The target was a DUF3219 domain-containing protein from Bacillales.

Target sequence: MTKTTLWIDDTEIHASNFKEETNDQSCPHQQKRKVSFDFKVTSEEYHHIATLLYKMNFCIRIPTLEAKFNASISDYSTSITDLYKPNQVADYHLELVEKD

Starting binder sequence: GMFIFIRIREDVPRGLFRIELRIRDPRGRTATLVARFPRLRSALDIFPGFIDANRASRGRMNLRELMDTFRALVRAVRRANQ

Modelled complex:
């Protein structure tokens, strides 16, 4: 399990299960970064995260990798038990692909 | 309790965005529903609407009612996109 802190635009994300893929290094002579990770969102943060994701394109910063790139969503999922209760925490999974 | 899983991803071959809902009720019964939209924003609109409806019902919706709610949200989003 890999934990790291990253930023989607101005929003700090405490990611777990962080993975980076650069699957096109050998075939095309351009690299296209793909990162995936999990993070937790409380019912209080829920609308902020939803609004952030509506932007469709983001600037991603990952200090531990000295990485900064523009990205868009390729995969997004969430799961919740007992949604009606306050202070519930949703599990989010996000996959981002580098864009120009 | 009621377990709800929602996934949105790009369906690249179709050039569409696919939203998938999976529900497992307390008895272990499951349902899966899928909808596709030409824009990611449309698929993203389904998720918060579905969550808000379930919370407003205070968890009283059963499996069928949750499915009907999802279908109603899909129809509403499609009408707004005309």
């Amino acid at each position: 399990m890999t934990k790291t802190t990253l930023w989607i635009d101005d929003t700090e994300i405490h990611a777990s299960n962080f993975k980076e893929e650069t699957n096109d290094q050998s075939c095309p002579h351009q690299q296209k970064r793909k990162v995936s990770f999990d993070f937790k969102v409380t019912s209080e943060e829920y609308h902020h995260i939803a609004t952030l994701l509506y932007k469709m394109n983001f600037c991603i910063r990952i200090p531990t990798l000295e990485a900064k790139f523009n990205a868009s969503i390729s995969d997004y999922s969430t799961s919740i038990t007992d949604l009606y209760k306050p202070n519930q925490v949703a599990d989010y999974h996000l996959e981002l692909v580098e864009k120009d | 309790g009621m377990f709800i899983f929602i996934r949105i991803r790009e369906d690249v071959p179709r050039g569409l965005f696919r939203i998938e809902l999976r529900i497992r009720d307390p008895r272990g019964r499951t349902a899966t529903l899928v909808a596709r939209f030409p824009r990611l924003r449309s698929a993203l609109d389904i998720f918060p609407g579905f969550i808000d409806a379930n919370r407003a019902s205070r968890g009283r919706m059963n499996l069928r009612e949750l499915m009907d709610t999802f279908r109603a949200l899909v129809r509403a989003v499609r009408r707004a996109n005309q």

All structures and effects on binding described here were computed, and none was measured.

## Step 1: Ile4 to Met

Ile4, in the binder's first strand, formed a backbone hydrogen bond with target Ile80 and rested against target Leu83. One would expect the Met variant to bind about as tightly as its parent, the starting design. Met kept the hydrogen bond but lost the Leu83 contact, suggesting that the backbone mattered more here than the side chain. The swap was not kept.

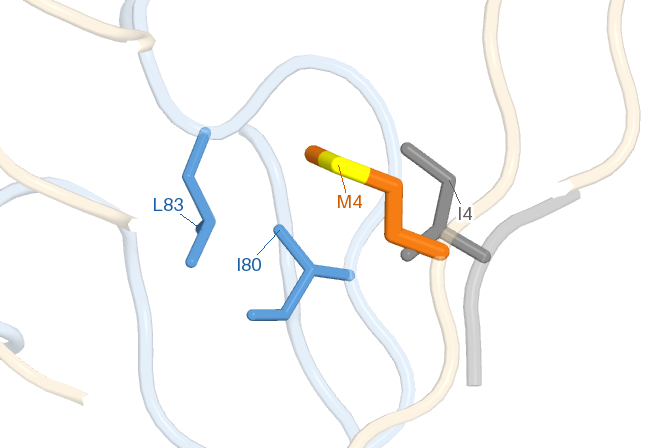
Binder Ile4 to Met near target Ile80 and Leu83, with the old side chain in gray, the new one in orange and target residues in blue. In every panel, a dashed line is a polar contact in that particular model; the description keeps to bonds found in a majority of the models.

## Step 2: Arg7 to Ile

Arg7, on the same binder strand, formed a salt bridge with target Asp75 and lay against target Ser77. With Ile in its place, the binder was predicted to hold the target less firmly. The variant could not be placed reliably on the target, so its contacts were unknown. Ile cannot pair with an acidic side chain, which made loss of the salt bridge a plausible cause. Arg7 was retained.

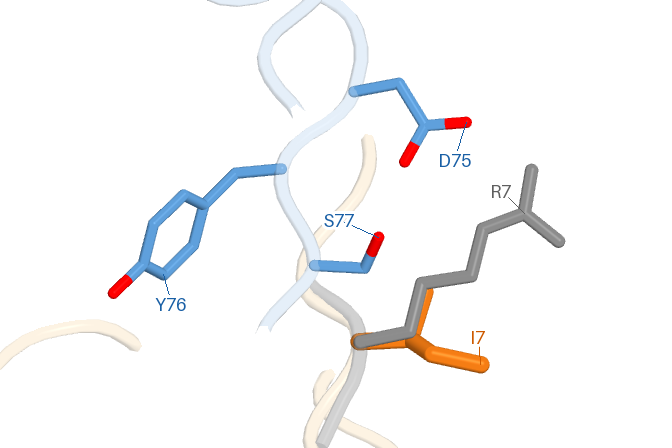
Binder Arg7 to Ile, with target Asp75, Tyr76 and Ser77.

## Step 3: Phe47 to Tyr

Phe47, in the binder's first helix, sat among target Tyr46, Tyr76, Thr78 and Tyr92. When evaluated, the Tyr variant was predicted to bind about as strongly as the parent. The new ring kept these neighbors except Tyr76, and binder Glu10 lost its backbone hydrogen bond to target Ser74. This largely aromatic patch apparently accepted the added hydroxyl without benefiting from it, and Phe47 stayed.

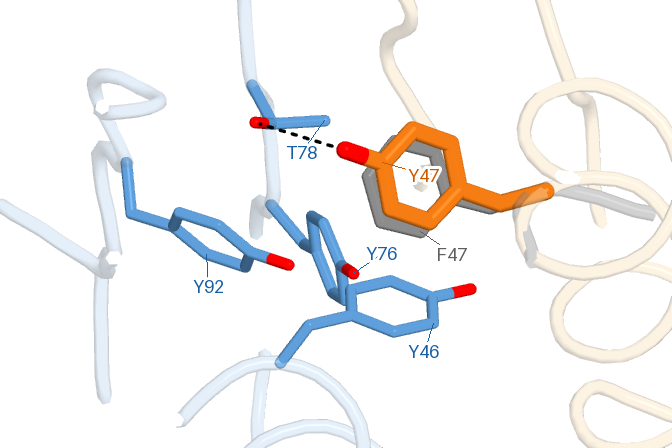
Binder Phe47 to Tyr, with target Tyr46, Tyr76, Thr78 and Tyr92.

## Step 4: Arg9 to Val

Arg9, in the binder's first strand, touched target Asp75 without forming a salt bridge. Judged against the parent, the Val variant's predicted hold was neither firmer nor looser. Val, a branched residue well suited to strands, also touched Asp75, so the positive charge at this position seemed dispensable. The parent was unchanged.

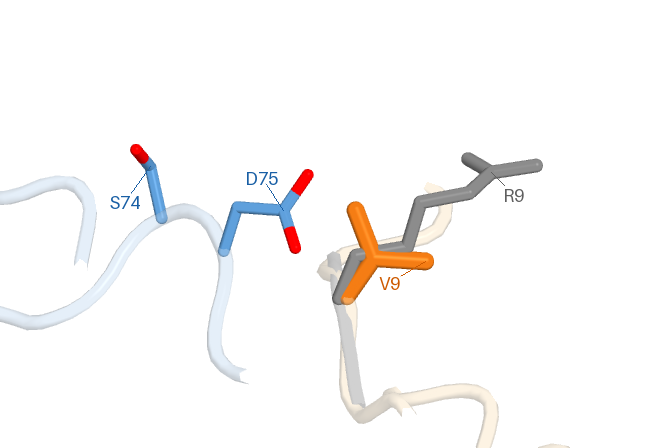
Binder Arg9 to Val, with target Ser74 and Asp75.

## Step 5: Phe47 to Leu

This swap replaced the binder ring lying among target Tyr46, Tyr76, Thr78 and Tyr92 with a smaller aliphatic group. The Leu variant would be expected to bind about as tightly as the parent. Leu reached only Tyr76, which suggested that a hydrophobic side chain could serve here without covering the whole patch. The swap was not adopted.

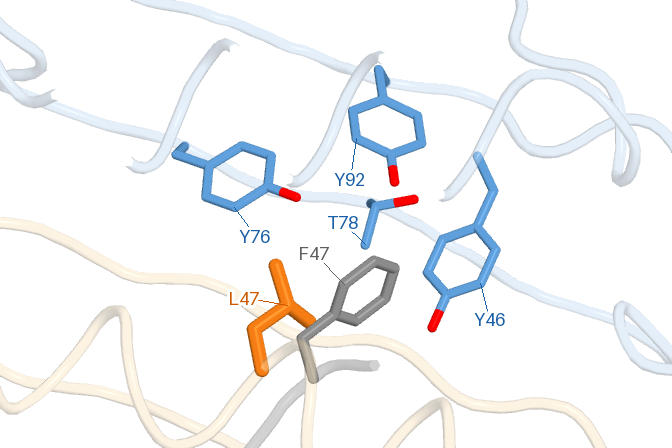
Binder Phe47 to Leu, with target Tyr46, Tyr76, Thr78 and Tyr92.

## Step 6: Leu44 to Tyr

Leu44, in the binder's first helix, nestled against target Tyr54, Met56 and Tyr76, and its backbone formed a hydrogen bond with Tyr54. With Tyr there, the modelled binder held the target about as firmly as before. The ring kept the same neighbors, but that hydrogen bond disappeared, as did the links from binder Glu10 to target Ser74 and from binder Arg55 to target Tyr84. The site seemed to tolerate extra bulk without rewarding it, and Leu44 remained.

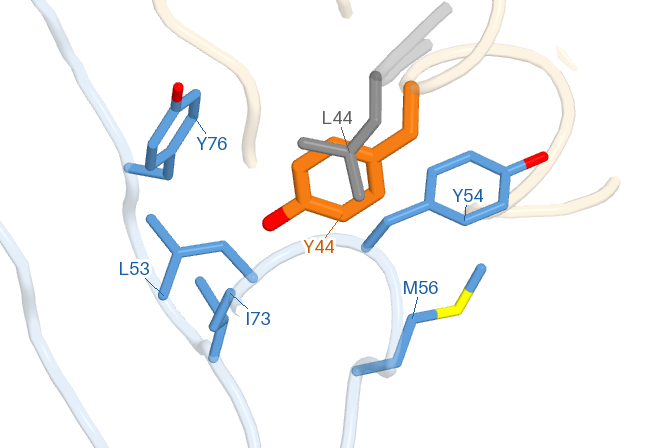
Binder Leu44 to Tyr, with target Leu53, Tyr54, Met56, Ile73 and Tyr76.

## Step 7: Asn54 to His

Binder Asn54, farther along the first helix, contacted target Leu83. On evaluation, the His variant was predicted to bind more strongly than the parent. His touched the same residue, so the contacts did not explain the gain, although its ring may have offered a broader surface than the small amide. This variant became the parent.

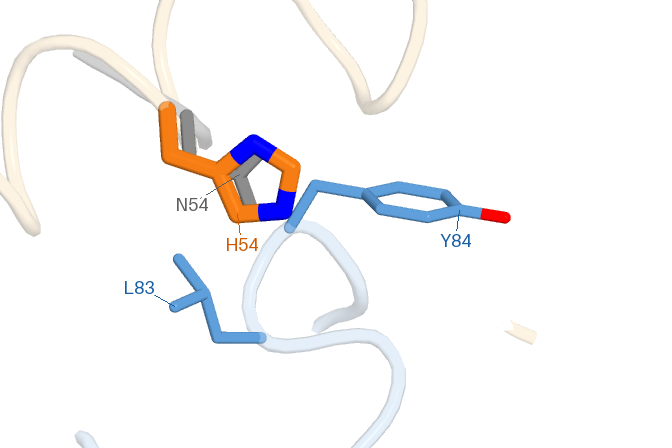
Binder Asn54 to His, with target Leu83 and Tyr84.

## Step 8: Ile51 to Phe

Ile51, in the binder's first helix, lay against target Tyr46 and Leu83. Relative to the new parent, the Phe variant's computed hold was neither firmer nor looser. Phe kept those contacts and also reached target Thr78. Binder Arg41 gained a hydrogen bond to target Tyr54, while binder Arg55 no longer rested on Leu83. These changes may have offset one another, and Ile51 was retained.

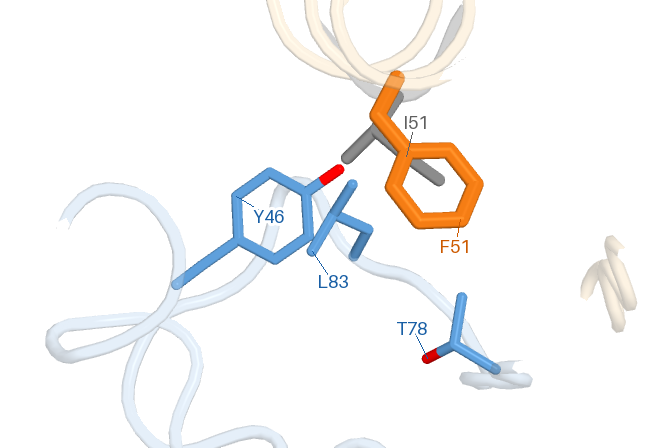
Binder Ile51 to Phe, with target Tyr46, Thr78 and Leu83.

## Step 9: Phe17 to Trp

Phe17, in the binder's second strand, had no consistent contact with the target. One would expect the Trp variant to bind more tightly than the parent. Trp reached target Ser74, and binder His54 shifted from target Leu83 to Tyr84. The larger indole ring probably bridged a gap that Phe could not, extending the interface along the target strand. Trp17 was carried forward with His54.

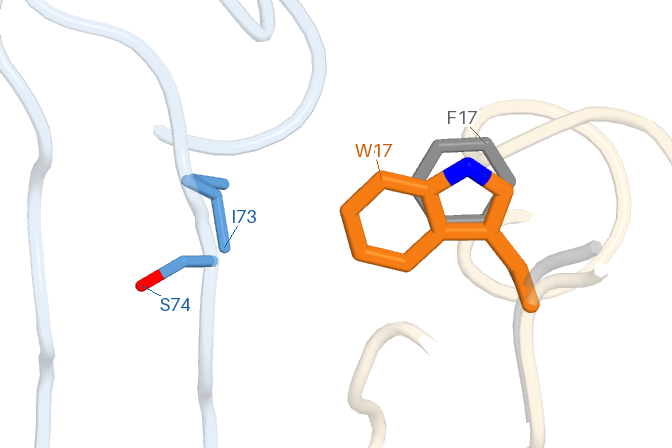
Binder Phe17 to Trp, with target Ile73 and Ser74.

## Step 10: Arg7 to Phe

In the updated parent, binder Arg7 still paired with target Asp75 and touched Ser77. With Phe there, the binder was predicted to hold the target far less firmly. The ring met Ser77, but the salt bridge was gone. Binder Met2 also lost its hydrogen bonds to target Asp82, and binder Leu44 left target Met56. New contacts elsewhere with target Ile73 and Ile80 apparently could not make up for the charge pair and these other losses. The swap was rejected.

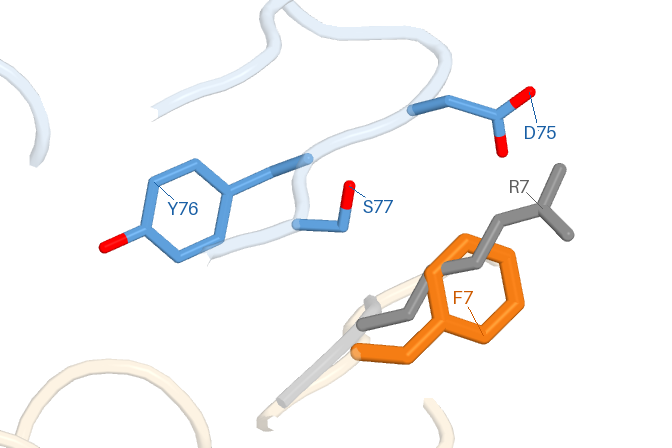
Binder Arg7 to Phe, with target Asp75, Tyr76 and Ser77.

## Step 11: Ile4 to Val

By this stage, binder Ile4 engaged the target only through its backbone hydrogen bond with Ile80. The Val variant was evaluated and predicted to bind about as strongly as the parent. Val preserved the bond, and both it and binder His54 touched target Leu83. As with Met, the result suggested that backbone pairing counted for more than contact with Leu83. Ile4 stayed.

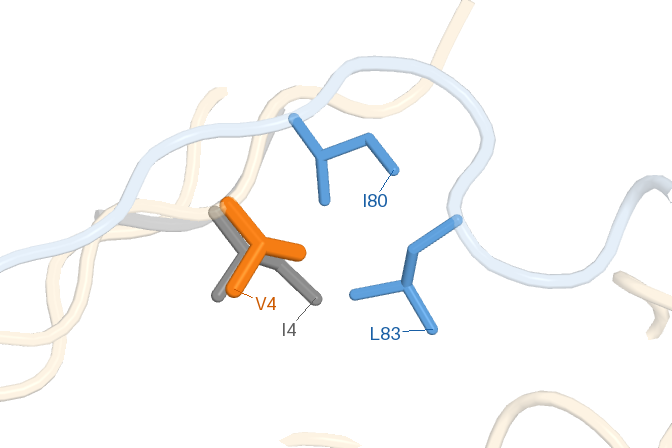
Binder Ile4 to Val, with target Ile80 and Leu83.

## Step 12: Phe47 to Asn

A small polar amide replaced the binder ring that contacted target Tyr46, Tyr76, Thr78 and Tyr92. Judged against the parent, the Asn variant's predicted hold was looser. Asn formed a hydrogen bond with Tyr76 but gave up the ring's packing. Binder Met2 and Phe5 lost their respective contacts with target Asp82 and Ser79, although contacts appeared elsewhere with target Tyr46, Ile73 and Ile80. Since Tyr and Leu had been tolerated earlier, the position probably needed nonpolar bulk, whether aromatic or not. Phe47 was kept.

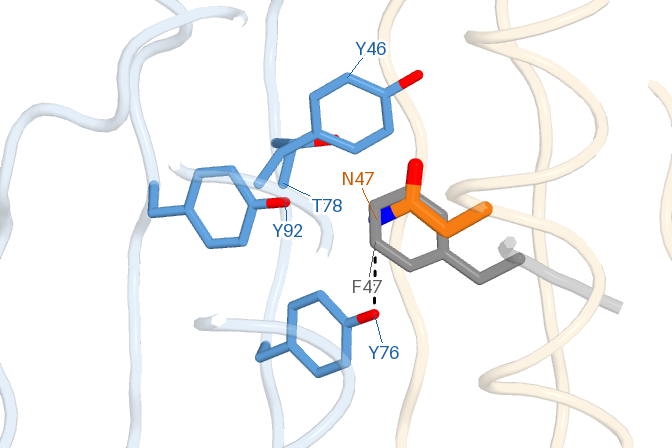
Binder Phe47 to Asn, with target Tyr46, Tyr76, Thr78 and Tyr92.

## Step 13: Pro48 to Tyr

Pro48, within the binder's first helix, only grazed target Tyr46. The Tyr variant would be expected to bind far more tightly than the parent. Its ring settled against target Tyr46, Ala50, Tyr54 and Tyr76 and formed a hydrogen bond with Tyr76. Binder Trp17 and Leu40 reached target Ile73, and the backbone of binder Leu44 bonded to target Tyr54, while binder Phe5, Asp45 and His54 lost some packing.

The gain could have come from filling this tyrosine-lined site or from removing proline, which lacks the backbone NH needed for regular helical hydrogen bonding. This swap alone could not separate the two. Tyr48 joined Trp17 and His54 in the parent.

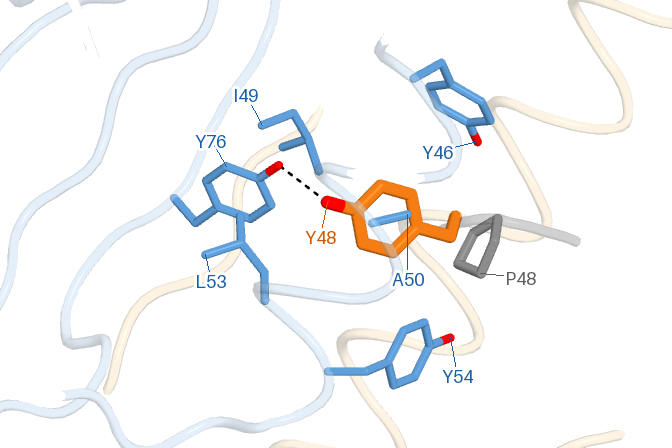
Binder Pro48 to Tyr, with target Tyr46, Ala50, Tyr54 and Tyr76 among the surrounding residues.

## Step 14: Gly1 to Asp

Gly1, in the loop at the binder's N terminus, made only glancing contact with target Asp82. With Asp there, the modelled binder held the target about as firmly as the parent did. The new residue made no lasting contact, perhaps because a mobile chain end could keep its charge away from Asp82. The swap was not kept.

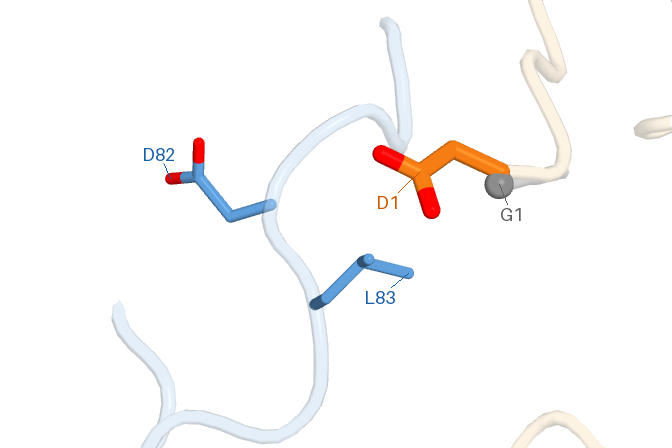
Binder Gly1 to Asp, with target Asp82 and Leu83.

## Step 15: Tyr48 to Asp

Binder Tyr48 lay against target Tyr46, Ala50, Tyr54 and Tyr76, with a hydrogen bond to the last of these. When evaluated, the Asp variant was predicted to bind about as strongly as the parent. Asp made only a backbone hydrogen bond to Tyr46. Binder Asp45, Ile51 and His54 gained packing, whereas binder Leu40 left target Ile73 and the helix lost its backbone hydrogen bonds to target Tyr54.

Because such different side chains performed alike, the large gain in step 13 probably owed more to removing proline than to adding the ring, although the rearranged contacts may also have compensated here. Tyr48 stayed in the parent.

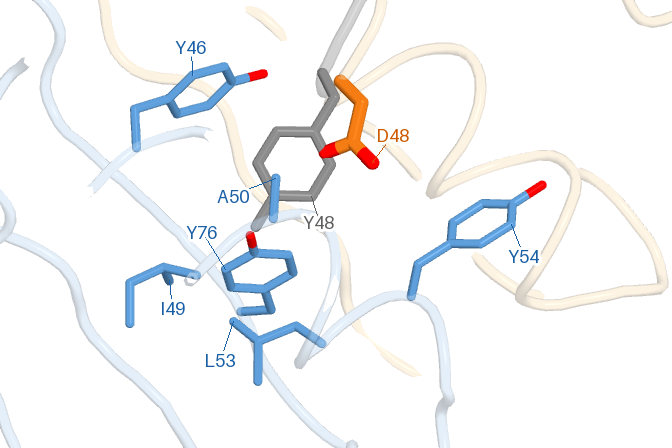
Binder Tyr48 to Asp, with target Tyr46, Ala50, Tyr54 and Tyr76 among the surrounding residues.

## Step 16: Arg7 to Leu

Leu replaced the binder arginine that paired with target Asp75 and lay against Ser77. Compared with the parent, this variant's computed hold was far looser. Leu kept only the Ser77 contact, and losses elsewhere included the backbone bond from binder Glu10 to target Ser74 and the contact of binder Trp17 with target Ile73. Binder Arg9 formed its own salt bridge with Asp75 without rescuing the design, suggesting that the charge had to come from position 7. Arg7 was retained.

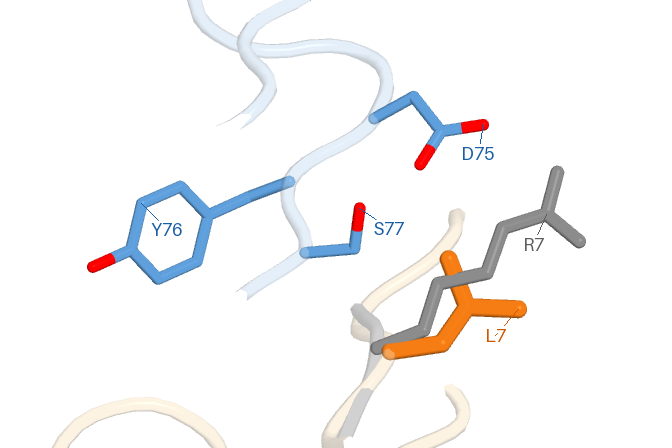
Binder Arg7 to Leu, with target Asp75, Tyr76 and Ser77.

## Step 17: Gly1 to His

Binder Gly1, which just brushed target Asp82, was swapped for His. One would expect this variant to bind about as tightly as the parent. Like Asp before it, His found no stable partner on the target, consistent with a terminus lying outside the working interface. The parent was unchanged.

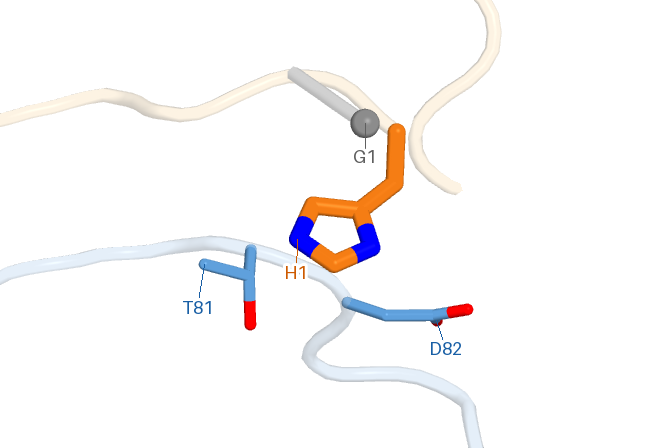
Binder Gly1 to His, with target Thr81 and Asp82.

## The final design

The best design combined Asn54 to His, Phe17 to Trp and Pro48 to Tyr. It was predicted to bind far more strongly than the starting design, and its interface was modelled with confidence.

Final binder sequence: GMFIFIRIREDVPRGLWRIELRIRDPRGRTATLVARFPRLRSALDIFYGFIDAHRASRGRMNLRELMDTFRALVRAVRRANQ

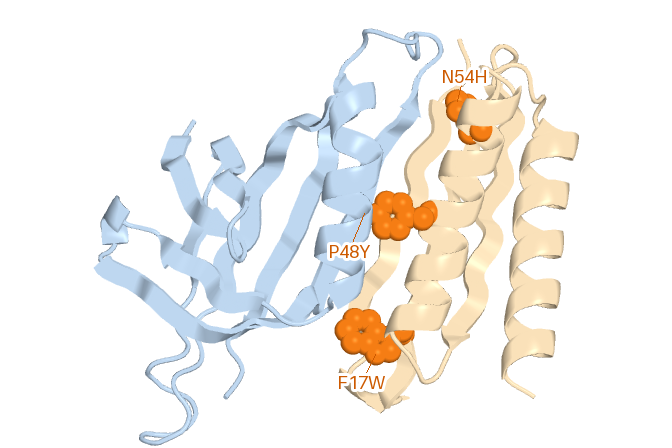
The final complex, with the target in pale blue, the binder in pale orange and the changed side chains Trp17, Tyr48 and His54 as orange spheres.

## What the predictions favored

The predictions favored a binder that paired a strand with the target's own and laid a helix across the neighboring tyrosines. The backbones of binder Met2, Ile4, Ile6, Ile8 and Glu10 bonded to target Asp82, Ile80, Thr78, Tyr76 and Ser74, respectively. Along this stretch, positions 1, 4 and 9 tolerated the swaps tried, whereas position 7 favored Arg, probably for its salt bridge to target Asp75. Beside the pairing, the large ring of binder Trp17 was preferred to Phe and reached target Ile73 and Ser74.

On the binder helix, position 47 called for a sizable, mostly nonpolar side chain facing target Tyr76 and its neighbors, with Phe, Tyr and Leu all serving. Leu44, against target Tyr54, Met56 and Tyr76, and Ile51, against target Tyr46, gained nothing from becoming aromatic. Binder position 48 accepted either Tyr or Asp, and position 54 favored His over Asn for reasons the contacts left unclear. The predictions argued against a hydrophobic replacement for Arg7, a small polar residue such as Asn at position 47, and proline within the helix at position 48.